The target is an (S)-ureidoglycine aminohydrolase cupin domain-containing protein from Burkholderiales. The site is a patch of beta strands and adjoining loops, offering hydrophobic side chains, exposed backbone and several charged groups. All structures and binding effects described here come from computation, and none has been measured.

Target sequence: MYCGVWRCEPGHWRIAFGPHEHELFTVLTGRCRVHAASGGWQEAGPGEALYLPPGFEGSFEVLEALTKTYAIVDRG

Starting antibody Fv: VH: QVQLVQSGAEVKKPGASVKVSCKASGYTLSKFELTWVRQAPGQGLEWMGWIQTYDGKTNYAQRLQGRVTMTTDTSTSTAYMELRSLRSDDTAVYYCARFPSQIILLSPSLTYPWGQGTLVTVSS VL: DIQMTQSPSSLSASVGDRVTITCRASQSIGGFVNWYQQKPGKAPKLLISAYNRLQSGVPSRFSGSGSGTDFTLTISSLQPDDFATYYCQQNYINPYTFGQGTKLEIK

This is the structural model for those sequences.
Amino acid sequence: MYCGVWRCEPGHWRIAFGPHEHELFTVLTGRCRVHAASGGWQEAGPGEALYLPPGFEGSFEVLEALTKTYAIVDRG
Amino acid sequence: QVQLVQSGAEVKKPGASVKVSCKASGYTLSKFELTWVRQAPGQGLEWMGWIQTYDGKTNYAQRLQGRVTMTTDTSTSTAYMELRSLRSDDTAVYYCARFPSQIILLSPSLTYPWGQGTLVTVSS
Amino acid sequence: DIQMTQSPSSLSASVGDRVTITCRASQSIGGFVNWYQQKPGKAPKLLISAYNRLQSGVPSRFSGSGSGTDFTLTISSLQPDDFATYYCQQNYINPYTFGQGTKLEIK
């Protein structure tokens, strides 16, 4: 398990999880939008948490400079 | 509390259209997808498609493409599903529902309600 | 389209039994499986999302597990309220197909 605090300026990049990799994160400051490759997205701002299941493919968009706490599990 | 309330049962002739409404209460529509599912008598569940309420983007089941239109009116908190060129095998109970997305918003108050269902009967 | 095949199609069981319903996807679908319960004349109810995430208000005797193509819904000790039809659904690739259903009946 990997965990910590992560900060990023606005940007947008692809993410792809392995079949045993998943992430939970909580936004402390800023705003992000996660896009699924299959279509659709979910936005999160301060105090909101997102869970990305194993095998998730899509992209991560930072809309406002973001600080998040996160935990990533990969049991593969 | 979050609820989805659908319009009443409809009887239609082949070739007609039907428009089913789904009124949401107890939550803000703008960030949630709304899904339509149907169930023919004695059969399983069939996914029809979903709509993103904030921008109206849709994804439809391929075999319904061209016959279905899903829309929302955020000012009235109401979603609509219109199915055109009705056939007898479109006879089913139609549900609107809030489904979990691939990206899970974690909230103790988040629920995934279904509407009560709308029976659409297509008979000649 | 991804096919979701449930097993068994129907099942008779007694109160207190441990019940297992399986769902096989026609290709690997990550953790993108949901489980629903439907009682006669009523809309389905979401029990589990993201293969193992128990929904609020769902009794802890329900659990989900699996990976890749094979997923399982388990009821650890069957209660009278649990007799219903159960559906799995994948939400990995559109169309987000359902399994054909498993009817759980009282023995």
């Amino acid at each position: 398990m990997y965990c910590g605090v992560w900060r990023c300026e606005p940007g947008h990049w692809r993410i792809a999880f392995g079949p045993h990799e998943h992430e939970l994160f909580t936004v402390l400051t800023g705003r992000c939008r996660v896009h699924a490759a299959s279509g659709g997205w979910q936005e999160a701002g301060p105090g909101e948490a997102l869970y990305l299941p194993p095998g998730f493919e899509g992209s991560f968009e930072v809309l406002e400079a973001l600080t998040k706490t996160y935990a990533i599990v990969d049991r593969g | 509390q979050v609820q989805l309330v659908q319009s009443g049962a409809e009887v239609k002739k082949p070739g007609a259209s039907v428009k089913v409404s789904c009124k949401a209460s107890g939550y803000t529509l703008s960030k949630f997808e709304l899904t339509w599912v149907r169930q023919a008598p004695g059969q399983g569940l069939e996914w029809m498609g979903w709509i993103q309420t904030y921008d109206g983007k849709t994804n439809y089941a391929q075999r319904l493409q061209g016959r279905v239109t899903m829309t929302t009116d955020t000012s009235t908190s109401t979603a609509y599903m219109e199915l055109r060129s009705l056939r007898s095998d479109d006879t089913a109970v139609y549900y609107c529902a809030r489904f979990p997305s691939q990206i899970i918003l974690l909230s103790p108050s988040l629920t995934y309600p279904w509407g009560q269902g709308t029976l659409v009967t297509v008979s000649s | 389209d991804i096919q979701m095949t449930q097993s068994p199609s129907s099942l008779s069981a007694s109160v207190g039994d441990r019940v297992t319903i399986t769902c096989r996807a026609s290709q690997s679908i990550g953790g993108f499986v949901n489980w629903y319960q439907q009682k006669p004349g009523k809309a389905p109810k979401l029990l589990i999302s993201a293969y193992n995430r128990l929904q609020s208000g769902v009794p802890s005797r329900f659990s989900g597990s699996g990976s890749g193509t094979d997923f399982t819904l388990t009821i650890s000790s069957l209660q009278p309220d649990d007799f219903a039809t159960y559906y799995c659904q994948q939400n990995y690739i559109n169309p987000y197909t359902f399994g054909q259903g498993t009817k759980l009946e009282i023995k």

Antibody residues are marked HC (heavy chain) or LC (light chain) and numbered sequentially along each chain, while unmarked residues belong to the target. At the start, the third HC loop lies along a target strand, with HC Ile104 and HC Leu106 making backbone hydrogen bonds to Tyr51 and Ala49. Each round is compared with the reference, the best design so far.

What does LC Y92R, in the third LC loop, do to the starting design?

Prediction: The replacement is favored by the calculation and enters the reference. LC Tyr92 only grazes Ser38 and Gly55, whereas arginine hydrogen bonds to the Gly55 backbone and forms a salt bridge with Glu57. A long, positive side chain seems well suited to this acidic spot.

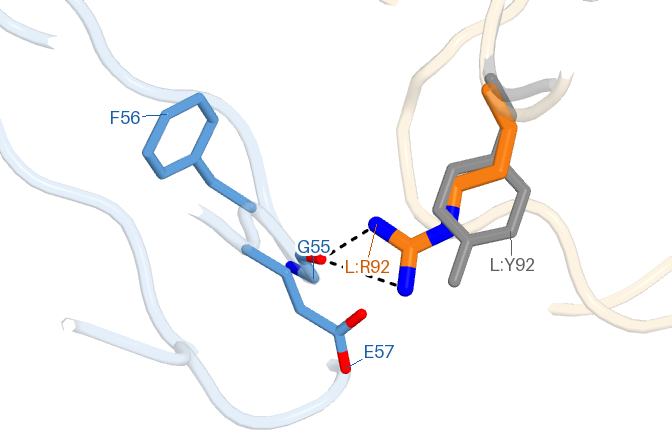
LC Y92R beside Gly55, Phe56 and Glu57, with the old side chain gray, the new one orange and target residues blue. Only one of the repeated predictions is pictured each time, with dashes for its possible hydrogen bonds; only those that persist from model to model count as bonds in the text.

How do HC E33N, LC F30 in place of glycine (LC G30F) and LC Y96L fare together?

Prediction: This design is predicted to bind better, and all three replacements are carried forward. In the first LC loop, phenylalanine covers Pro19, Pro54 and Gly55, where glycine only skims Pro54. HC Asn33 settles against Gly40 and Trp41, engaging more closely than the glutamate. These gains apparently outweigh the loss of hydrogen bonds from LC Tyr96 to Ser38 and from LC Gly31 to Pro54, though no single replacement can take the credit.

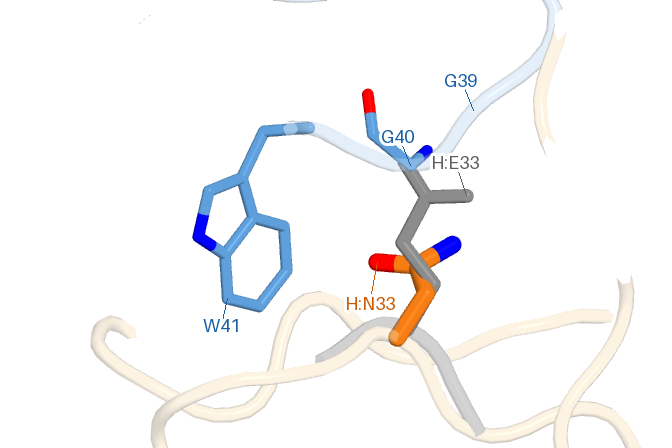
HC E33N near Gly39, Gly40 and Trp41, with the old binder laid onto the new pose.

What happens with LC R92F?

Prediction: Predicted binding is weaker, so the arginine stays. Phenylalanine cannot form the salt bridge with Glu57 and, like the original tyrosine, merely brushes Ser38 and Gly55. This suggests that charge matters more here than bulk.

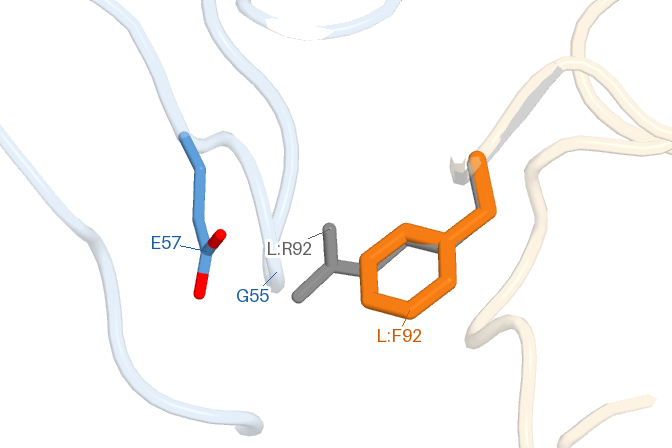
LC R92F with Gly55 and Glu57.

What follows from combining HC F32D, HC T53S and LC F30W?

Prediction: A much weaker binder is expected, and the reference stands. Tryptophan keeps Pro19 and Gly55 but loses Pro54. Both HC positions have little direct contact, yet nearby Trp41 trades its packing with HC Asn33 for HC Lys31. Putting a charge in place of HC Phe32 might unsettle its loop, but the contacts do not clearly explain so large a drop.

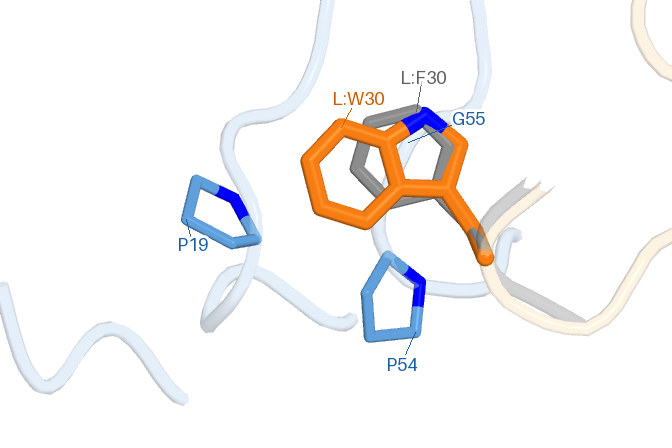
LC F30W with Pro19, Pro54 and Gly55.

Where do HC Q52D, HC S109N and LC F30G lead?

Prediction: The calculation strongly disfavors them, and they are dropped. Glycine gives up the nonpolar cover over Pro19, Pro54 and Gly55, although the LC Gly31 backbone bond returns. HC Asp52 scarcely reaches Trp41, against which the glutamine rests, and HC Asn33 loses its packing too. HC position 109 has no stable contact either way. Lost packing on both patches is a plausible cause.

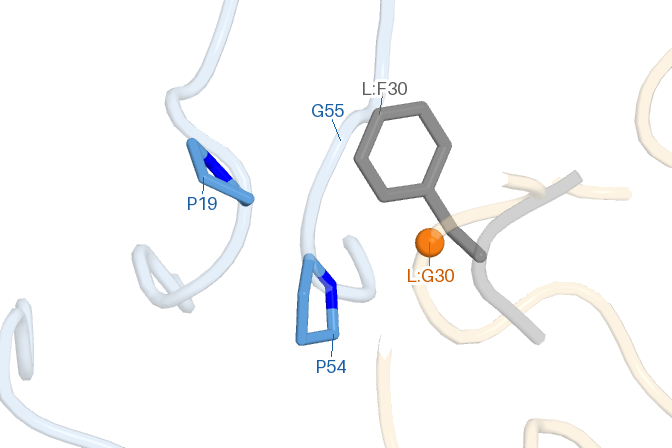
LC F30G with Pro19, Pro54 and Gly55.

What if a round combines HC Q52N, HC I103V, HC P108R and LC I93R?

Prediction: Predicted binding is stronger, and this design becomes the reference. LC Arg93 adds a salt bridge to Glu57, where isoleucine only grazes Ser38. HC Val103 keeps Val34, Gln42, Leu50 and Leu52 but gives up His35, Ala36, Trp41 and Phe56. HC Asn52 still rests on Trp41, and HC Arg108 just reaches Glu48. The added charge pairing is an appealing explanation, but this round does not isolate it.

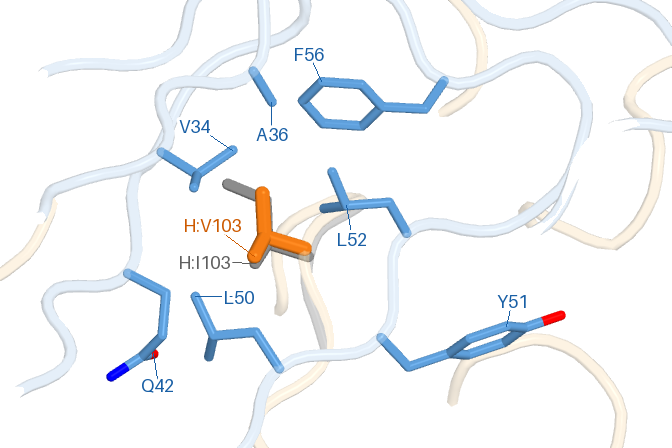
HC I103V among Val34, Ala36, Gln42, Leu50, Leu52 and Phe56.

Does HC R108K, in the third HC loop, make a difference?

Prediction: Expected binding is about the same, and the reference keeps arginine. Its contact with Glu48 is marginal and lysine makes no lasting contact, so there seems little to lose.

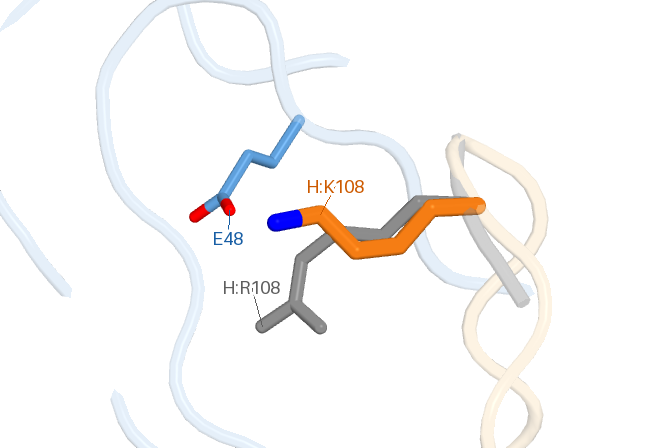
HC R108K and Glu48.

How does the design respond to HC I104A, HC S107R and LC F30Y?

Prediction: It is predicted to bind far worse, so none is kept. Alanine preserves the backbone bond to Tyr51 but loses the isoleucine's packing against it. HC Ser107 lies against Glu48 and bonds to the Ala49 backbone, while arginine there finds no steady partner. LC Tyr30 retains the phenylalanine's contacts, which points tentatively to a loosened third HC loop.

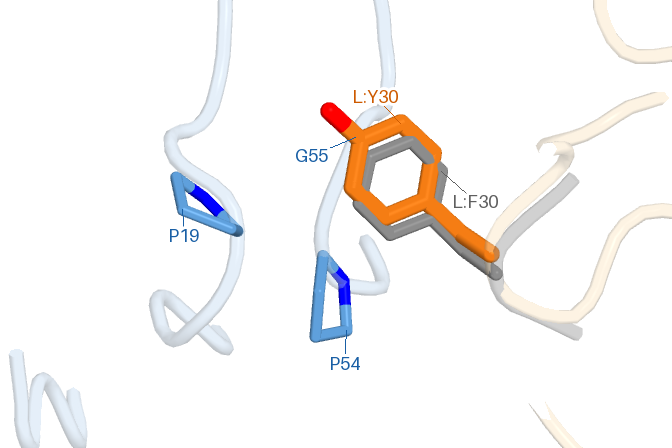
LC F30Y with Pro19, Pro54 and Gly55.

What comes of HC S30T, HC N33E, LC R93I and LC N94S?

Prediction: The set is heavily disfavored by the calculation and is discarded. LC Ile93 forfeits a salt bridge to Glu57, and LC Ser94 loses the asparagine's bond to the Ala37 backbone and its packing with Ser38. HC Glu33 gains a bond to the Gly40 backbone but leaves Trp41, while HC position 30 stays peripheral. The lost polar contacts of the third LC loop probably contribute.

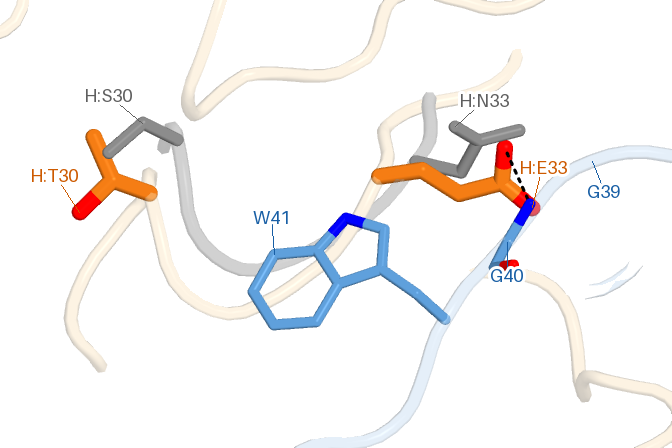
HC N33E and HC S30T with Gly39, Gly40 and Trp41.

And what of HC W50H, HC L105Y and LC F30V?

Prediction: Computed binding is essentially unchanged, as is the reference. Histidine loses the tryptophan's bond to the Ser38 backbone and its close fit against Ser38 and Gly39. Valine keeps Pro54 and Gly55 but misses Pro19. HC Tyr105 retains Gln42 and Leu50 and adds packing and a hydrogen bond with Glu48, so gains and losses may cancel.

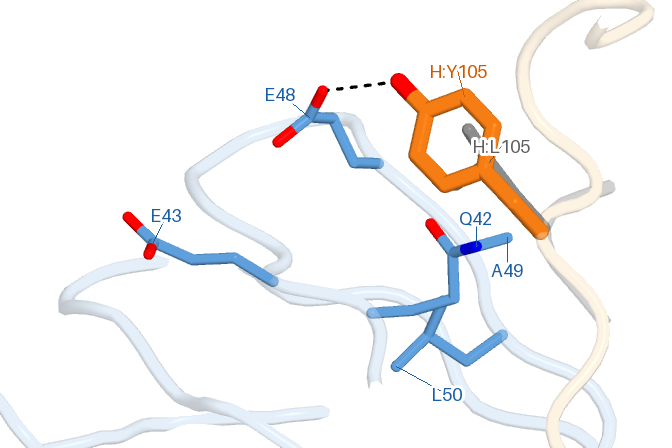
HC L105Y with Gln42, Glu48 and Leu50.

What is the effect of HC Y54W, HC R108N and LC R92Y?

Prediction: Predicted binding is much weaker, and the reference holds. HC Trp54 meets Arg33 and Trp41 just as tyrosine does, and HC position 108 remains marginal. LC Tyr92, however, loses both the Glu57 salt bridge and the Gly55 backbone bond. That reverses the first round and is the likeliest source of harm.

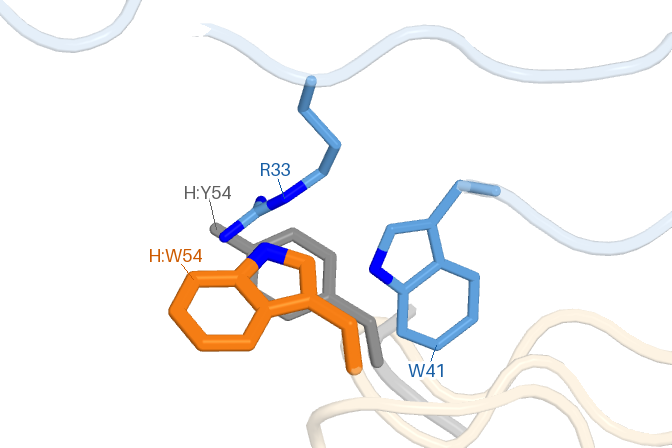
HC Y54W with Arg33 and Trp41.

How do HC F32W, HC N52D, HC L106F and LC F32Y compare with the reference?

Prediction: They are expected to give a weaker binder and are not adopted. HC Trp32 reaches Gln42, HC Asp52 adds a hydrogen bond to Trp41, and LC Tyr32 bonds to the backbone of Pro54 and Phe56. Yet packing is lost between HC position 106 and Tyr51, between LC position 32 and Gly55 and Phe56, and between HC Asn33 and Gly39 and Gly40. New hydrogen bonds may not repay that loss, since polar groups must shed water to form them.

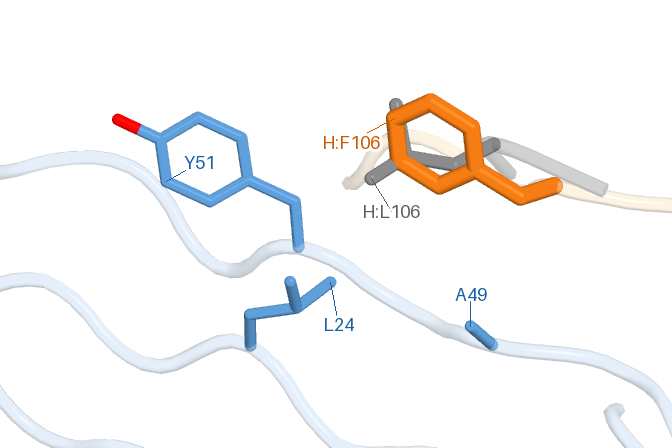
HC L106F with Leu24, Ala49 and Tyr51.

What do HC S30D, HC N33R and HC L106M bring?

Prediction: The design is predicted to bind worse and is set aside. Methionine reproduces the leucine's contacts, and HC Asp30, like serine, hardly meets Trp41. HC Arg33 bonds to the backbone of Ser38 and Gly39 but leaves Trp41. Hydrogen bonds from HC Lys31 to Trp41 and HC Gln102 to Glu57 also disappear, perhaps because the longer side chain shifts its neighbors.

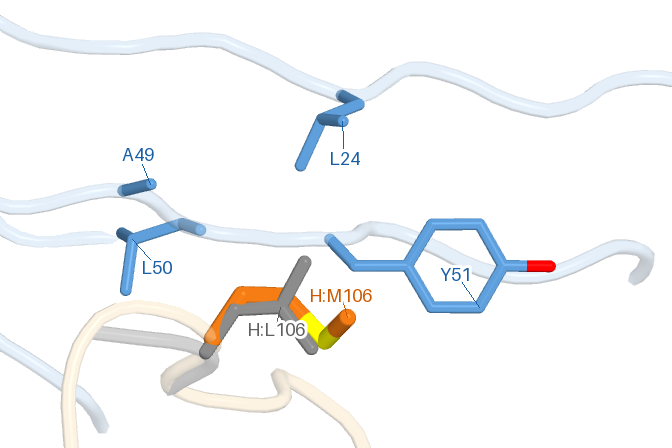
HC L106M with Leu24, Ala49, Leu50 and Tyr51.

Which way do HC N33F, HC R108E, LC F30Y and LC R92G move the design?

Prediction: The calculation disfavors them, leaving the reference in place. Glycine removes the LC Arg92 contacts with Gly55 and Glu57, and the LC Arg93 salt bridge goes too. HC Phe33 misses Trp41, HC Glu108 has no stable partner, and LC Tyr30 keeps the existing packing. Leaving Glu57 without either arginine is a likely cost.

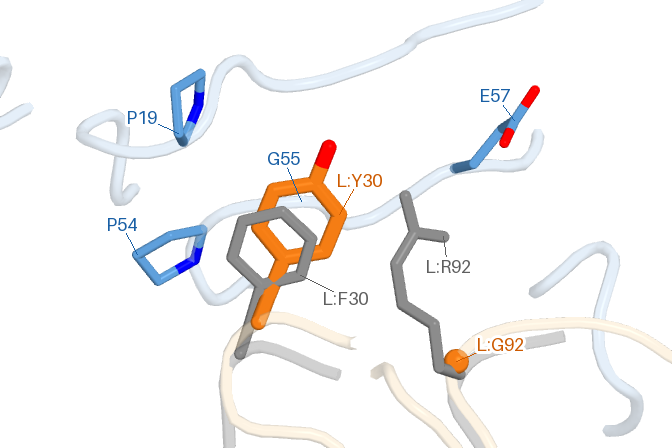
LC F30Y and LC R92G with Pro19, Pro54, Gly55 and Glu57.

What does LC F30I do on its own?

Prediction: Predicted binding stays about level, and phenylalanine is retained. Isoleucine still covers Pro19 and Pro54, though it misses Gly55, and LC Phe32 loses Phe56. An aromatic ring thus appears unnecessary against these prolines.

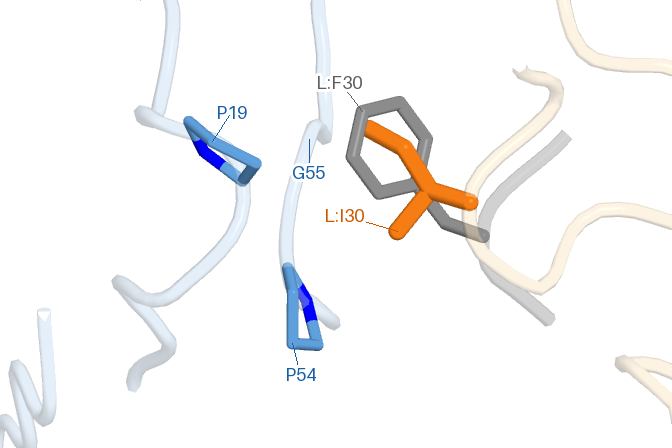
LC F30I with Pro19, Pro54 and Gly55.

The best design overall comes from the sixth round and is predicted to bind far better than the start, with a confidently modelled interface. It carries HC E33N, Q52N, I103V and P108R, together with LC G30F, Y92R, I93R and Y96L.

Final sequence: VH: QVQLVQSGAEVKKPGASVKVSCKASGYTLSKFNLTWVRQAPGQGLEWMGWINTYDGKTNYAQRLQGRVTMTTDTSTSTAYMELRSLRSDDTAVYYCARFPSQVILLSRSLTYPWGQGTLVTVSS VL: DIQMTQSPSSLSASVGDRVTITCRASQSIFGFVNWYQQKPGKAPKLLISAYNRLQSGVPSRFSGSGSGTDFTLTISSLQPDDFATYYCQQNRRNPLTFGQGTKLEIK

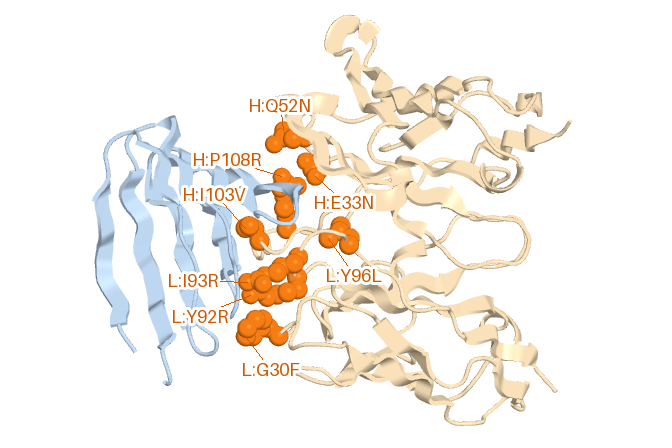
The whole final complex, with the target pale blue, the binder pale orange and side chains that differ from the start as orange spheres.

Against this target, the predictions favor a third HC loop that pairs its backbone with Ala49 and Tyr51, with hydrophobic side chains at HC positions 103 to 106 and a small polar serine at HC 107. They favor positive charge beside Glu57, most clearly arginine at LC 92 and probably at LC 93 too. With less certainty, because the replacements mostly come in groups, they favor a nonpolar side chain such as phenylalanine or isoleucine at LC 30 over the prolines, neutral amides at HC 33 and HC 52 beside Trp41, and asparagine at LC 94 near Ala37 and Ser38.

The predictions argue against exchanging LC Arg92 for an aromatic residue or glycine. They also suggest avoiding glycine at LC 30, charged residues at HC 33 or aspartate at HC 52, trimming HC Ile104 while enlarging HC Ser107, and giving up established packing merely to add hydrogen bonds.